Designing an antibody Fv against 7,8-dihydroneopterin aldolase

The target is 7,8-dihydroneopterin aldolase from Alphaproteobacteria: MKKKSYKNNNWHKILIRNLVFPMKIGIYKHEKFKEQRVRVNLELRVYQKKGSIDDRIDNVICYEDIIKLIKNIASSKHLNLVETLAEKIAEECLQIPESFLCKIKVEKLDVFDELESVGVEIVRES

The starting Fv, numbered sequentially along each chain, is: VH: QVQLVESGPGRVKPSQTLSLTCTVSGDSRSLFFSFSNWIRQPAGKELEWIGRILGRSLPDYNPSLKSRVTISVDRSKNEFSLTLNSVTAADTAVYFCGRDGDGNAIEYWGQGTLVTVSS VL: AIQMTQSPSTLSASVGDRVTITCRASQDIDGSLAWYQQKPGKAPKLLIYDGSKLLSGVPTRFSGSGSGTEFTLTISSLQPDDFASYYCQQSDDFSTFGRGTKVEIK

The predicted pose of the binder on its target:
């Protein structure tokens, strides 16, 4: 029987709010040749490693790294669906050690004149 | 600054599996967040891109090699690896590992390791 | 797969010459093109990325231009250190290197 004297309640959220960038996404021919604006919102929950963070960047996951990952996934090859982008981002984020929950929203901003955006939001757990 | 070092056997017998490892130092945070590449160059010939991987589960392989290639990442060791199955003499080359910088281009290169496929 | 046609395959030049190397893609790759320099027995060295962006630390005599299907690397005044092979690389759909251009002393 595993001793459970302490639950690991030491965790934090890495938050990315309203990251907007151009990318090619969609199934139509014009979407394969022309970029459109995509907005990403991400929450990644990460258990804190045992021991002190000690104000060192090497000891924590930096939000700049997550932004770089998102943009690299978006540019790696043409994606047809915002669902696919959301799933790929969540899958890779959950490979980060100590991560346990990823909530991500991916929206196209330029599809319809009468609304602000369309998209998906998913929650994935490791 | 980022440094990459290839390691693995210098000779592999035909029909066997070539396995190489690239060890990354200097900025290990970027290993998952940027593309990690394998490239090869036969003696006196042009560069050939073998493939790349983002994170642990987003590989992208040269279609001509896809059936034989696997690229994997071990973040705990700051390493990424190349496996090439069923090698022949045509796979004899200098093999480089490389990591993308801020653009879609390989900014950091290892020095390369010669792999000879022979009996 | 995207084919890259790099020309010329070999170029003879003297120090001080203006050198132009061309890569043509078989389909529109937007600006997803890089240029590398390689000396014998050494790894390639990135010069230009995204078609025209000069990597920090690369001499300003190197410049890249073009978009879509045709791209050019220019060395405005060739120096002794510039005798090498040059490769373009597209990264729009998988990745493909050009066959290279060897710049030789005349």

All structures and binding outcomes here are computed predictions, not measurements.

Is VH L54D+D60A neutral for binding? No, it is predicted to be detrimental, and no reliable complex emerges. In CDR-H2, L54 rests against target L69, N72 and I73, while D60 only grazes S76. A charge probably suits that largely hydrophobic patch poorly, though either edit could be responsible. The starting design remains the template for further edits.

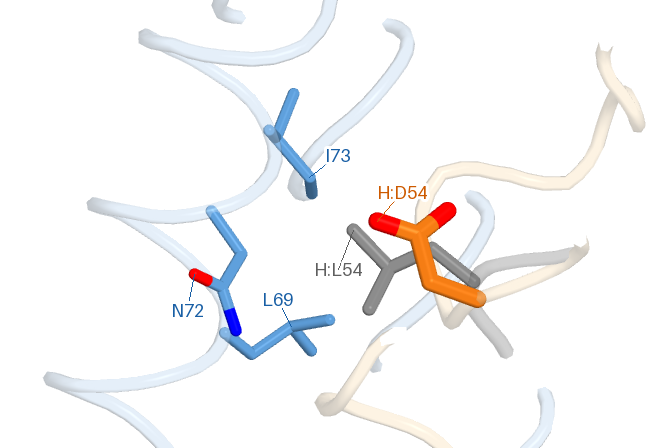
VH L54D overlaid on the earlier pose near target L69, N72 and I73, with the old side chain gray, the new one orange and target residues blue. Dashes in these pictures mark polar contacts in a single prediction; only those that persist from model to model count as bonds in the text.

Would you expect VH S34N+S57R to improve, impair or maintain binding? It likely impairs it. S34 in CDR-H1 hydrogen-bonds to target K68, and S57 in CDR-H2 to E91 and E92. Larger side chains may disturb these bonds, but the variant's placement is too uncertain to tell.

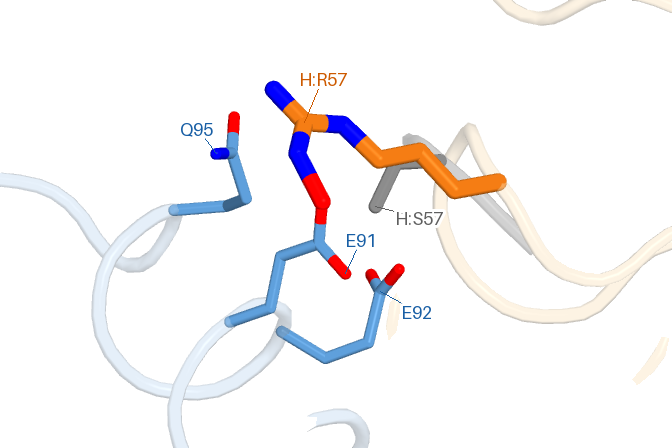
VH S57R with target E91, E92 and Q95.

How does VH S30Q alter the interaction? It leaves the predicted interaction essentially unaltered. Neither side chain at this CDR-H1 position keeps in touch with the target, and the template retains serine.

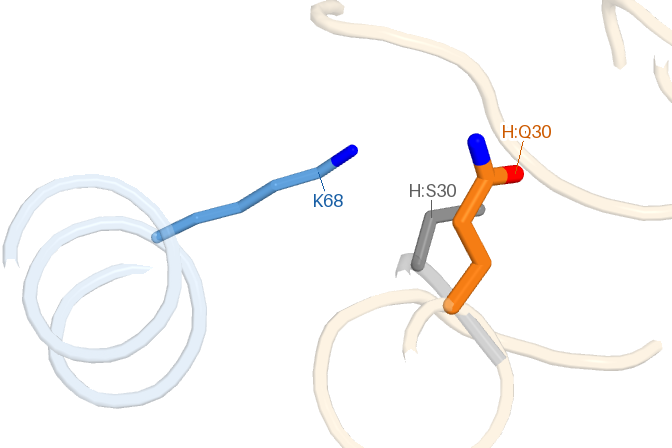
VH S30Q with target K68.

Does binding drop with VH R56A? No, it holds steady in the model. This CDR-H2 residue loses its contact with target Q95, but its backbone still hydrogen-bonds to E92, and VH framework R75 gains a salt bridge to E92. The long side chain seems dispensable, though the edit is not adopted.

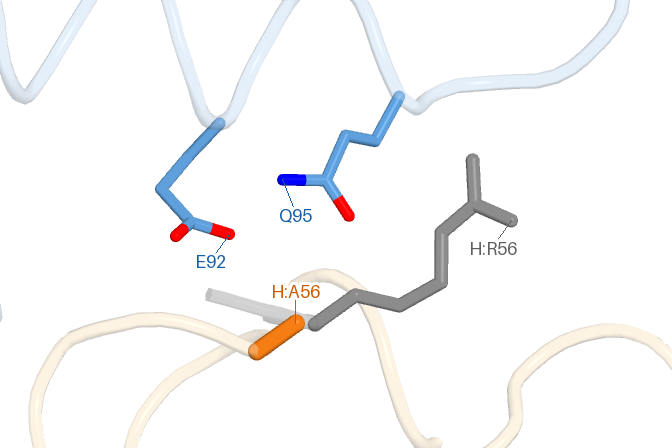
VH R56A with target E92 and Q95.

What does VH S34D+L58D do to the interaction? It is predicted to loosen it, leaving no dependable pose. Aspartate at 34 could in principle pair with target K68. However, L58 in CDR-H2 lies against target I73, K88 and E92, where an acid would sacrifice hydrophobic contact and might repel E92. The two effects cannot be separated.

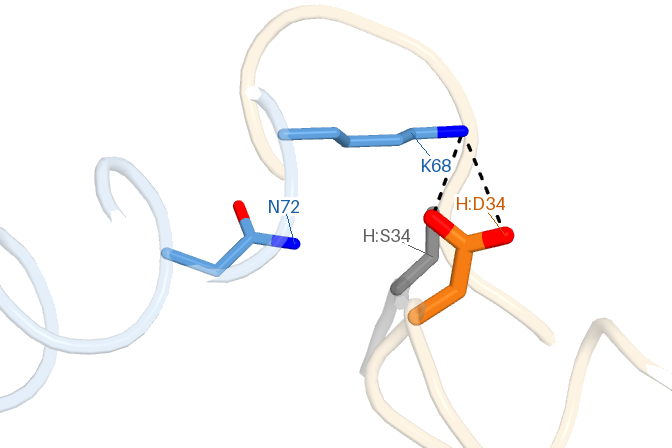
VH S34D with target K68 and N72.

What is the likely effect of VH S57R alone? Likely a loss in binding. Arginine looks a natural partner for target E91 and E92, which the serine hydrogen-bonds to, yet the model cannot settle on a complex. Complementary charge is evidently not enough in this template.

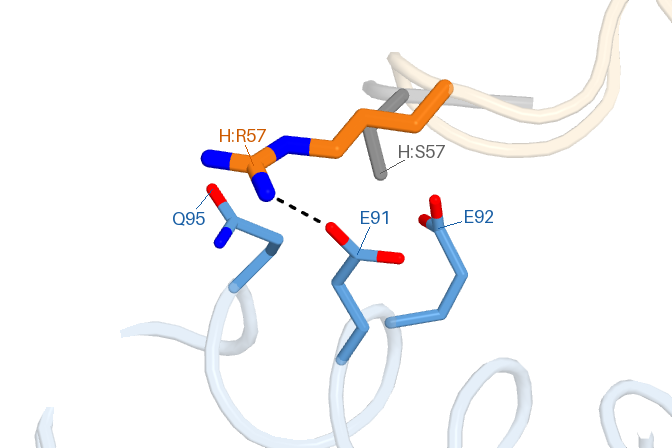
VH S57R with target E91, E92 and Q95.

Is VH S57R+N104K a neutral change? No, it is predicted to be beneficial, and becomes the template. R57 forms a salt bridge with target E91 and keeps the backbone bond to E92. In CDR-H3, G101 gains a backbone hydrogen bond to target N72, while VH S34 and D102 lose their bonds to K68. N104K is all that separates this from the previous trial, yet N104 only brushes target S75 and K104 has no lasting contact, so the contacts do not explain the rescue.

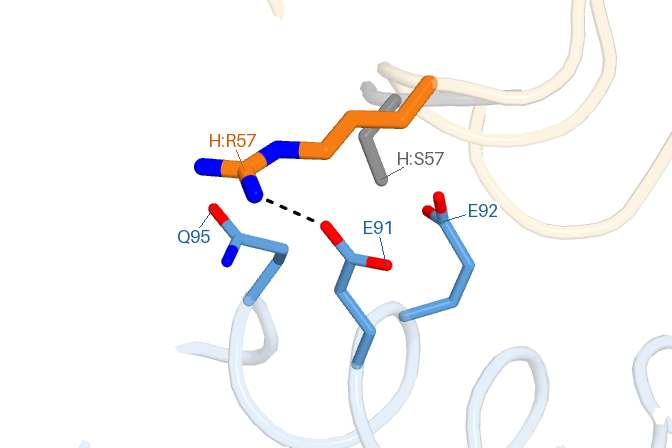
VH S57R with target E91, E92 and Q95.

Should VH S34Y+R56A improve, impair or maintain binding? It likely improves it, and both edits enter the template. S34 now scarcely reaches target K68, whereas tyrosine lies against it, plausibly because a ring suits lysine's long hydrocarbon stem. A56 gives up hydrogen bonds to target E92 and Q95, and VH F32 reaches P97. The earlier neutrality of R56A points toward the tyrosine, but that was on a different template.

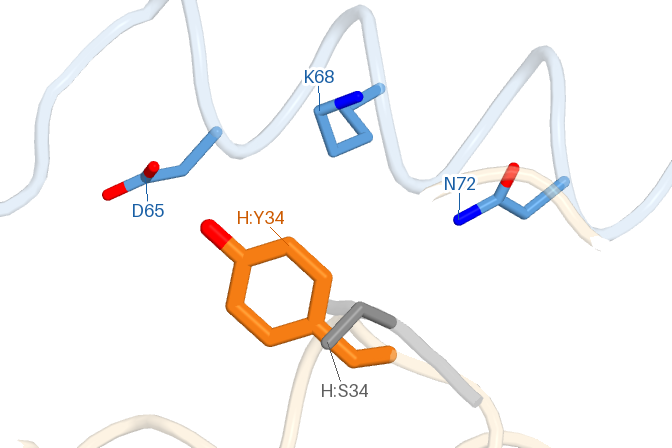
VH S34Y with target D65, K68 and N72.

How does VH L31V + VL D92F alter the interaction? The predicted interaction is enhanced, and the pair is carried forward. In CDR-L3, an aspartate that hardly meets target K24 becomes a ring resting against target F33. VH position 31 makes no stable contact either way, but neighbouring F32 shifts from target P97 to L69 and E92. The aromatic pairing is an appealing explanation, although neither edit is tested alone.

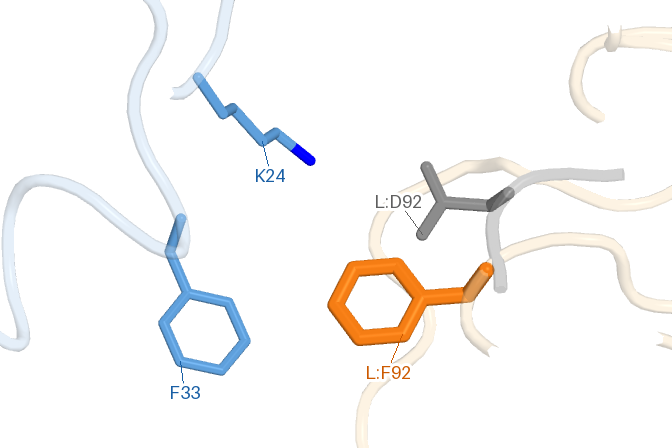
VL D92F with target K24 and F33.

Does binding drop with VH F33Y? No, it climbs in the prediction, and tyrosine joins the template. Both rings sit against target D65 and L69, with a backbone hydrogen bond to N72. Nearby VH R29 gains contact with target K68, despite their like charges. The hydroxyl makes no evident new bond, so the reason for the gain is unclear.

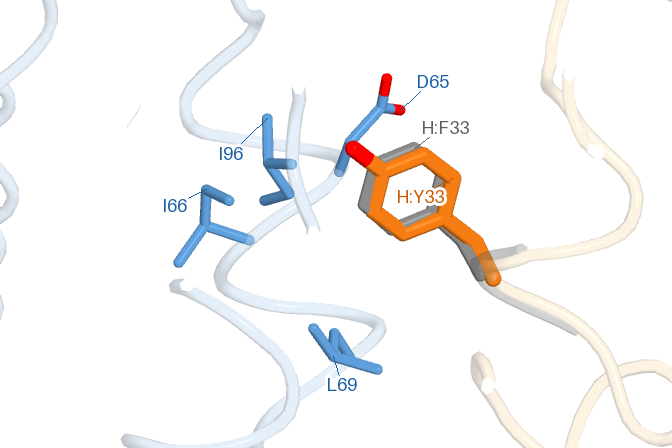
VH F33Y with target D65, I66, L69 and I96.

What does VH Y33F+L58F do to the interaction? It loosens the modelled interaction greatly. Position 33 keeps its contacts, but VH R29 leaves target K68. F58 still meets target K88 and E92 while losing I73, suggesting that a ring fits there less well than branched leucine. Undoing the helpful tyrosine probably contributes too.

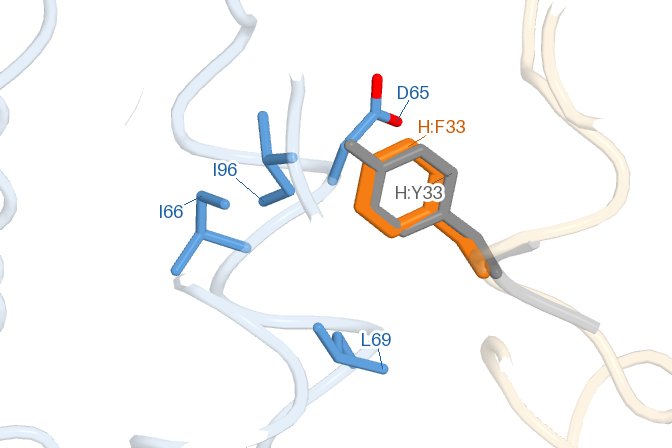
VH Y33F with target D65, I66, L69 and I96.

What is the likely effect of VH F35H? Likely a loss in binding. Histidine touches target N72 and S76 just as the CDR-H1 phenylalanine does, but VH G101 loses its backbone bonds to K68 and N72. New bonds from VH K104 to the backbone of target S75 and S76 apparently fail to compensate. The larger, less polar ring may hold CDR-H3 in a better position.

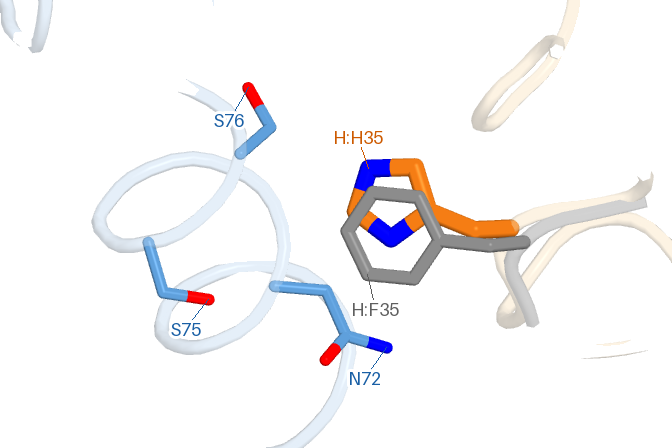
VH F35H with target N72, S75 and S76.

Is VL D30S neutral for binding? Yes, it is predicted to be. A CDR-L1 salt bridge to target K24 becomes a hydrogen bond, so a polar partner seems sufficient. The template keeps aspartate.

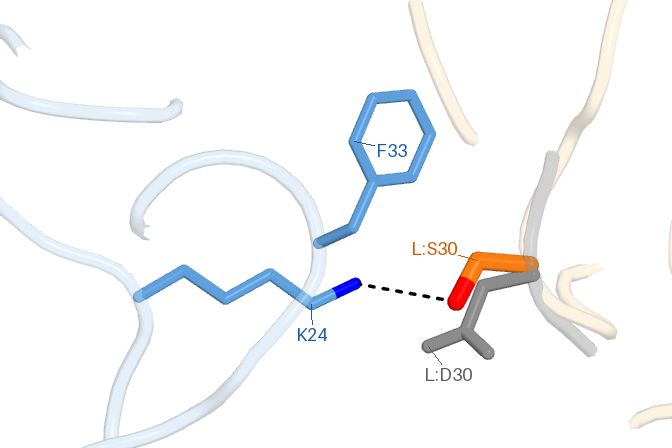
VL D30S with target K24 and F33.

Would VH L54N+G101H improve, impair or maintain binding? It likely impairs it severely, with no credible pose. Asparagine puts a polar group where leucine meets target L69, N72 and I73. Histidine adds bulk where the glycine backbone approaches closely enough to bond with K68 and N72. Either could be costly.

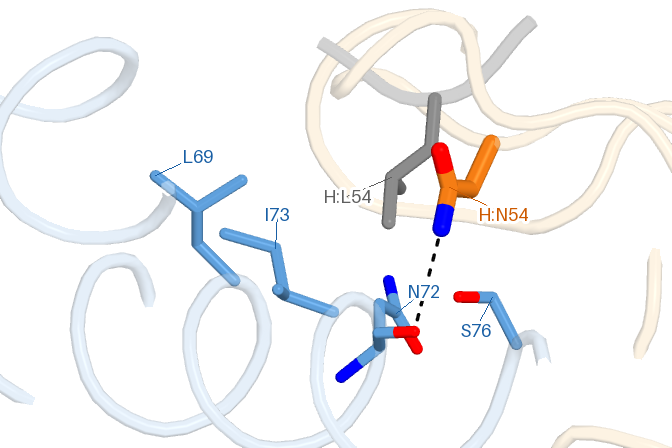
VH L54N with target L69, N72, I73 and S76.

How does VH Y33K+D102I alter the interaction? The predicted interaction is greatly diminished. K33 retains the tyrosine's contacts and adds a salt bridge to target D65, but also lies against positively charged K68. VH R29 leaves K68, and VH F32 leaves E92 for D65 and I66. D102 only skims target N72 and S75, and isoleucine finds no steady partner. Losing the ring may be the larger cost, though it is not isolated.

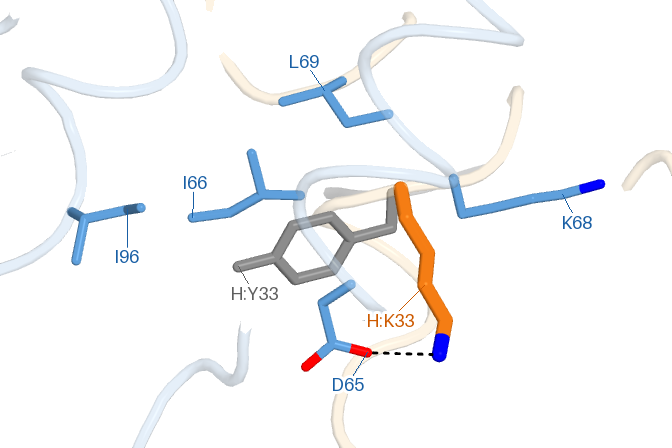
VH Y33K with target D65, I66, K68, L69 and I96.

Does binding drop with VH Y33N+D60T? Yes, it drops sharply in the model, which yields no trustworthy complex. The edits remove the ring over target D65 and L69, along with the salt bridge that D60 makes to target K77 in this template. Both losses may matter.

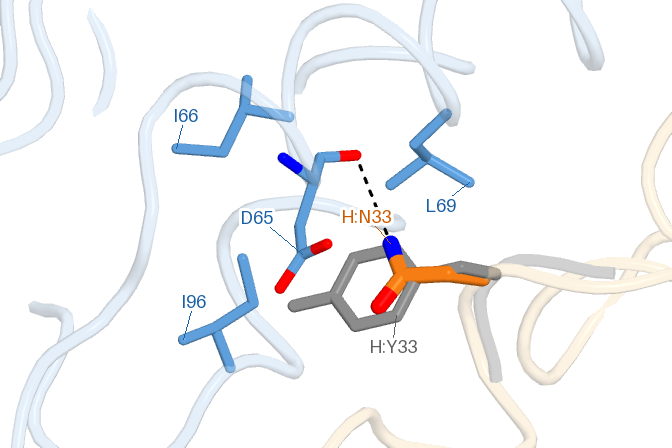
VH Y33N with target D65, I66, L69 and I96.

The best design carries VH L31V+F33Y+S34Y+R56A+S57R+N104K and VL D92F, and is predicted to bind far better than the start, with a confidently modelled interface: VH: QVQLVESGPGRVKPSQTLSLTCTVSGDSRSVFYYFSNWIRQPAGKELEWIGRILGARLPDYNPSLKSRVTISVDRSKNEFSLTLNSVTAADTAVYFCGRDGDGKAIEYWGQGTLVTVSS VL: AIQMTQSPSTLSASVGDRVTITCRASQDIDGSLAWYQQKPGKAPKLLIYDGSKLLSGVPTRFSGSGSGTEFTLTISSLQPDDFASYYCQQSFDFSTFGRGTKVEIK

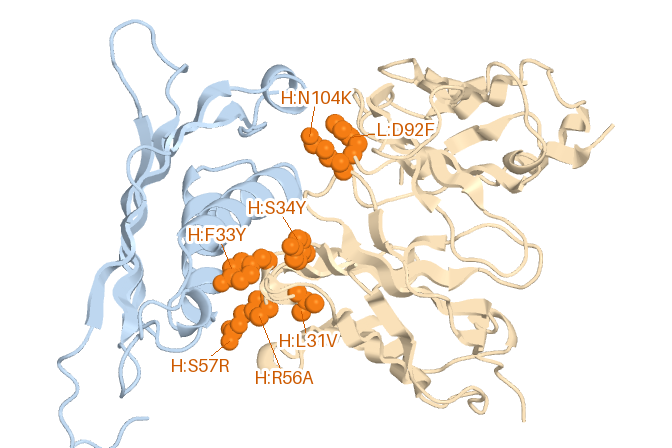
The final complex, with the target pale blue, the binder pale orange and side chains that differ from the start as orange spheres.

The predictions favor aromatic and hydrophobic cover over the target helix running through D65, K68, L69, N72, I73 and S76. That means rings at VH 32 to 35, with tyrosine preferred at 33 and phenylalanine at 35, and leucines at VH 54 and 58 against I73. Backbone hydrogen bonds from VH Y33 and G101 to target N72, and from VH A56 and R57 to E92, complete the core.

Around it, the favored design pairs VH R57 with target E91, VH D60 with K77 and VL F92 with target F33. R57 helps only in the company of VH K104. VH 30, VH 56 and VL 30 tolerate the substitutions tried.

The predictions argue against histidine at VH 35 and, less directly because these edits come in pairs, against charged or amide side chains at VH 33 and 54, an acid or ring at 58, and bulk at 101. A new salt bridge is no guarantee of better predicted binding, especially when it costs a well-placed ring.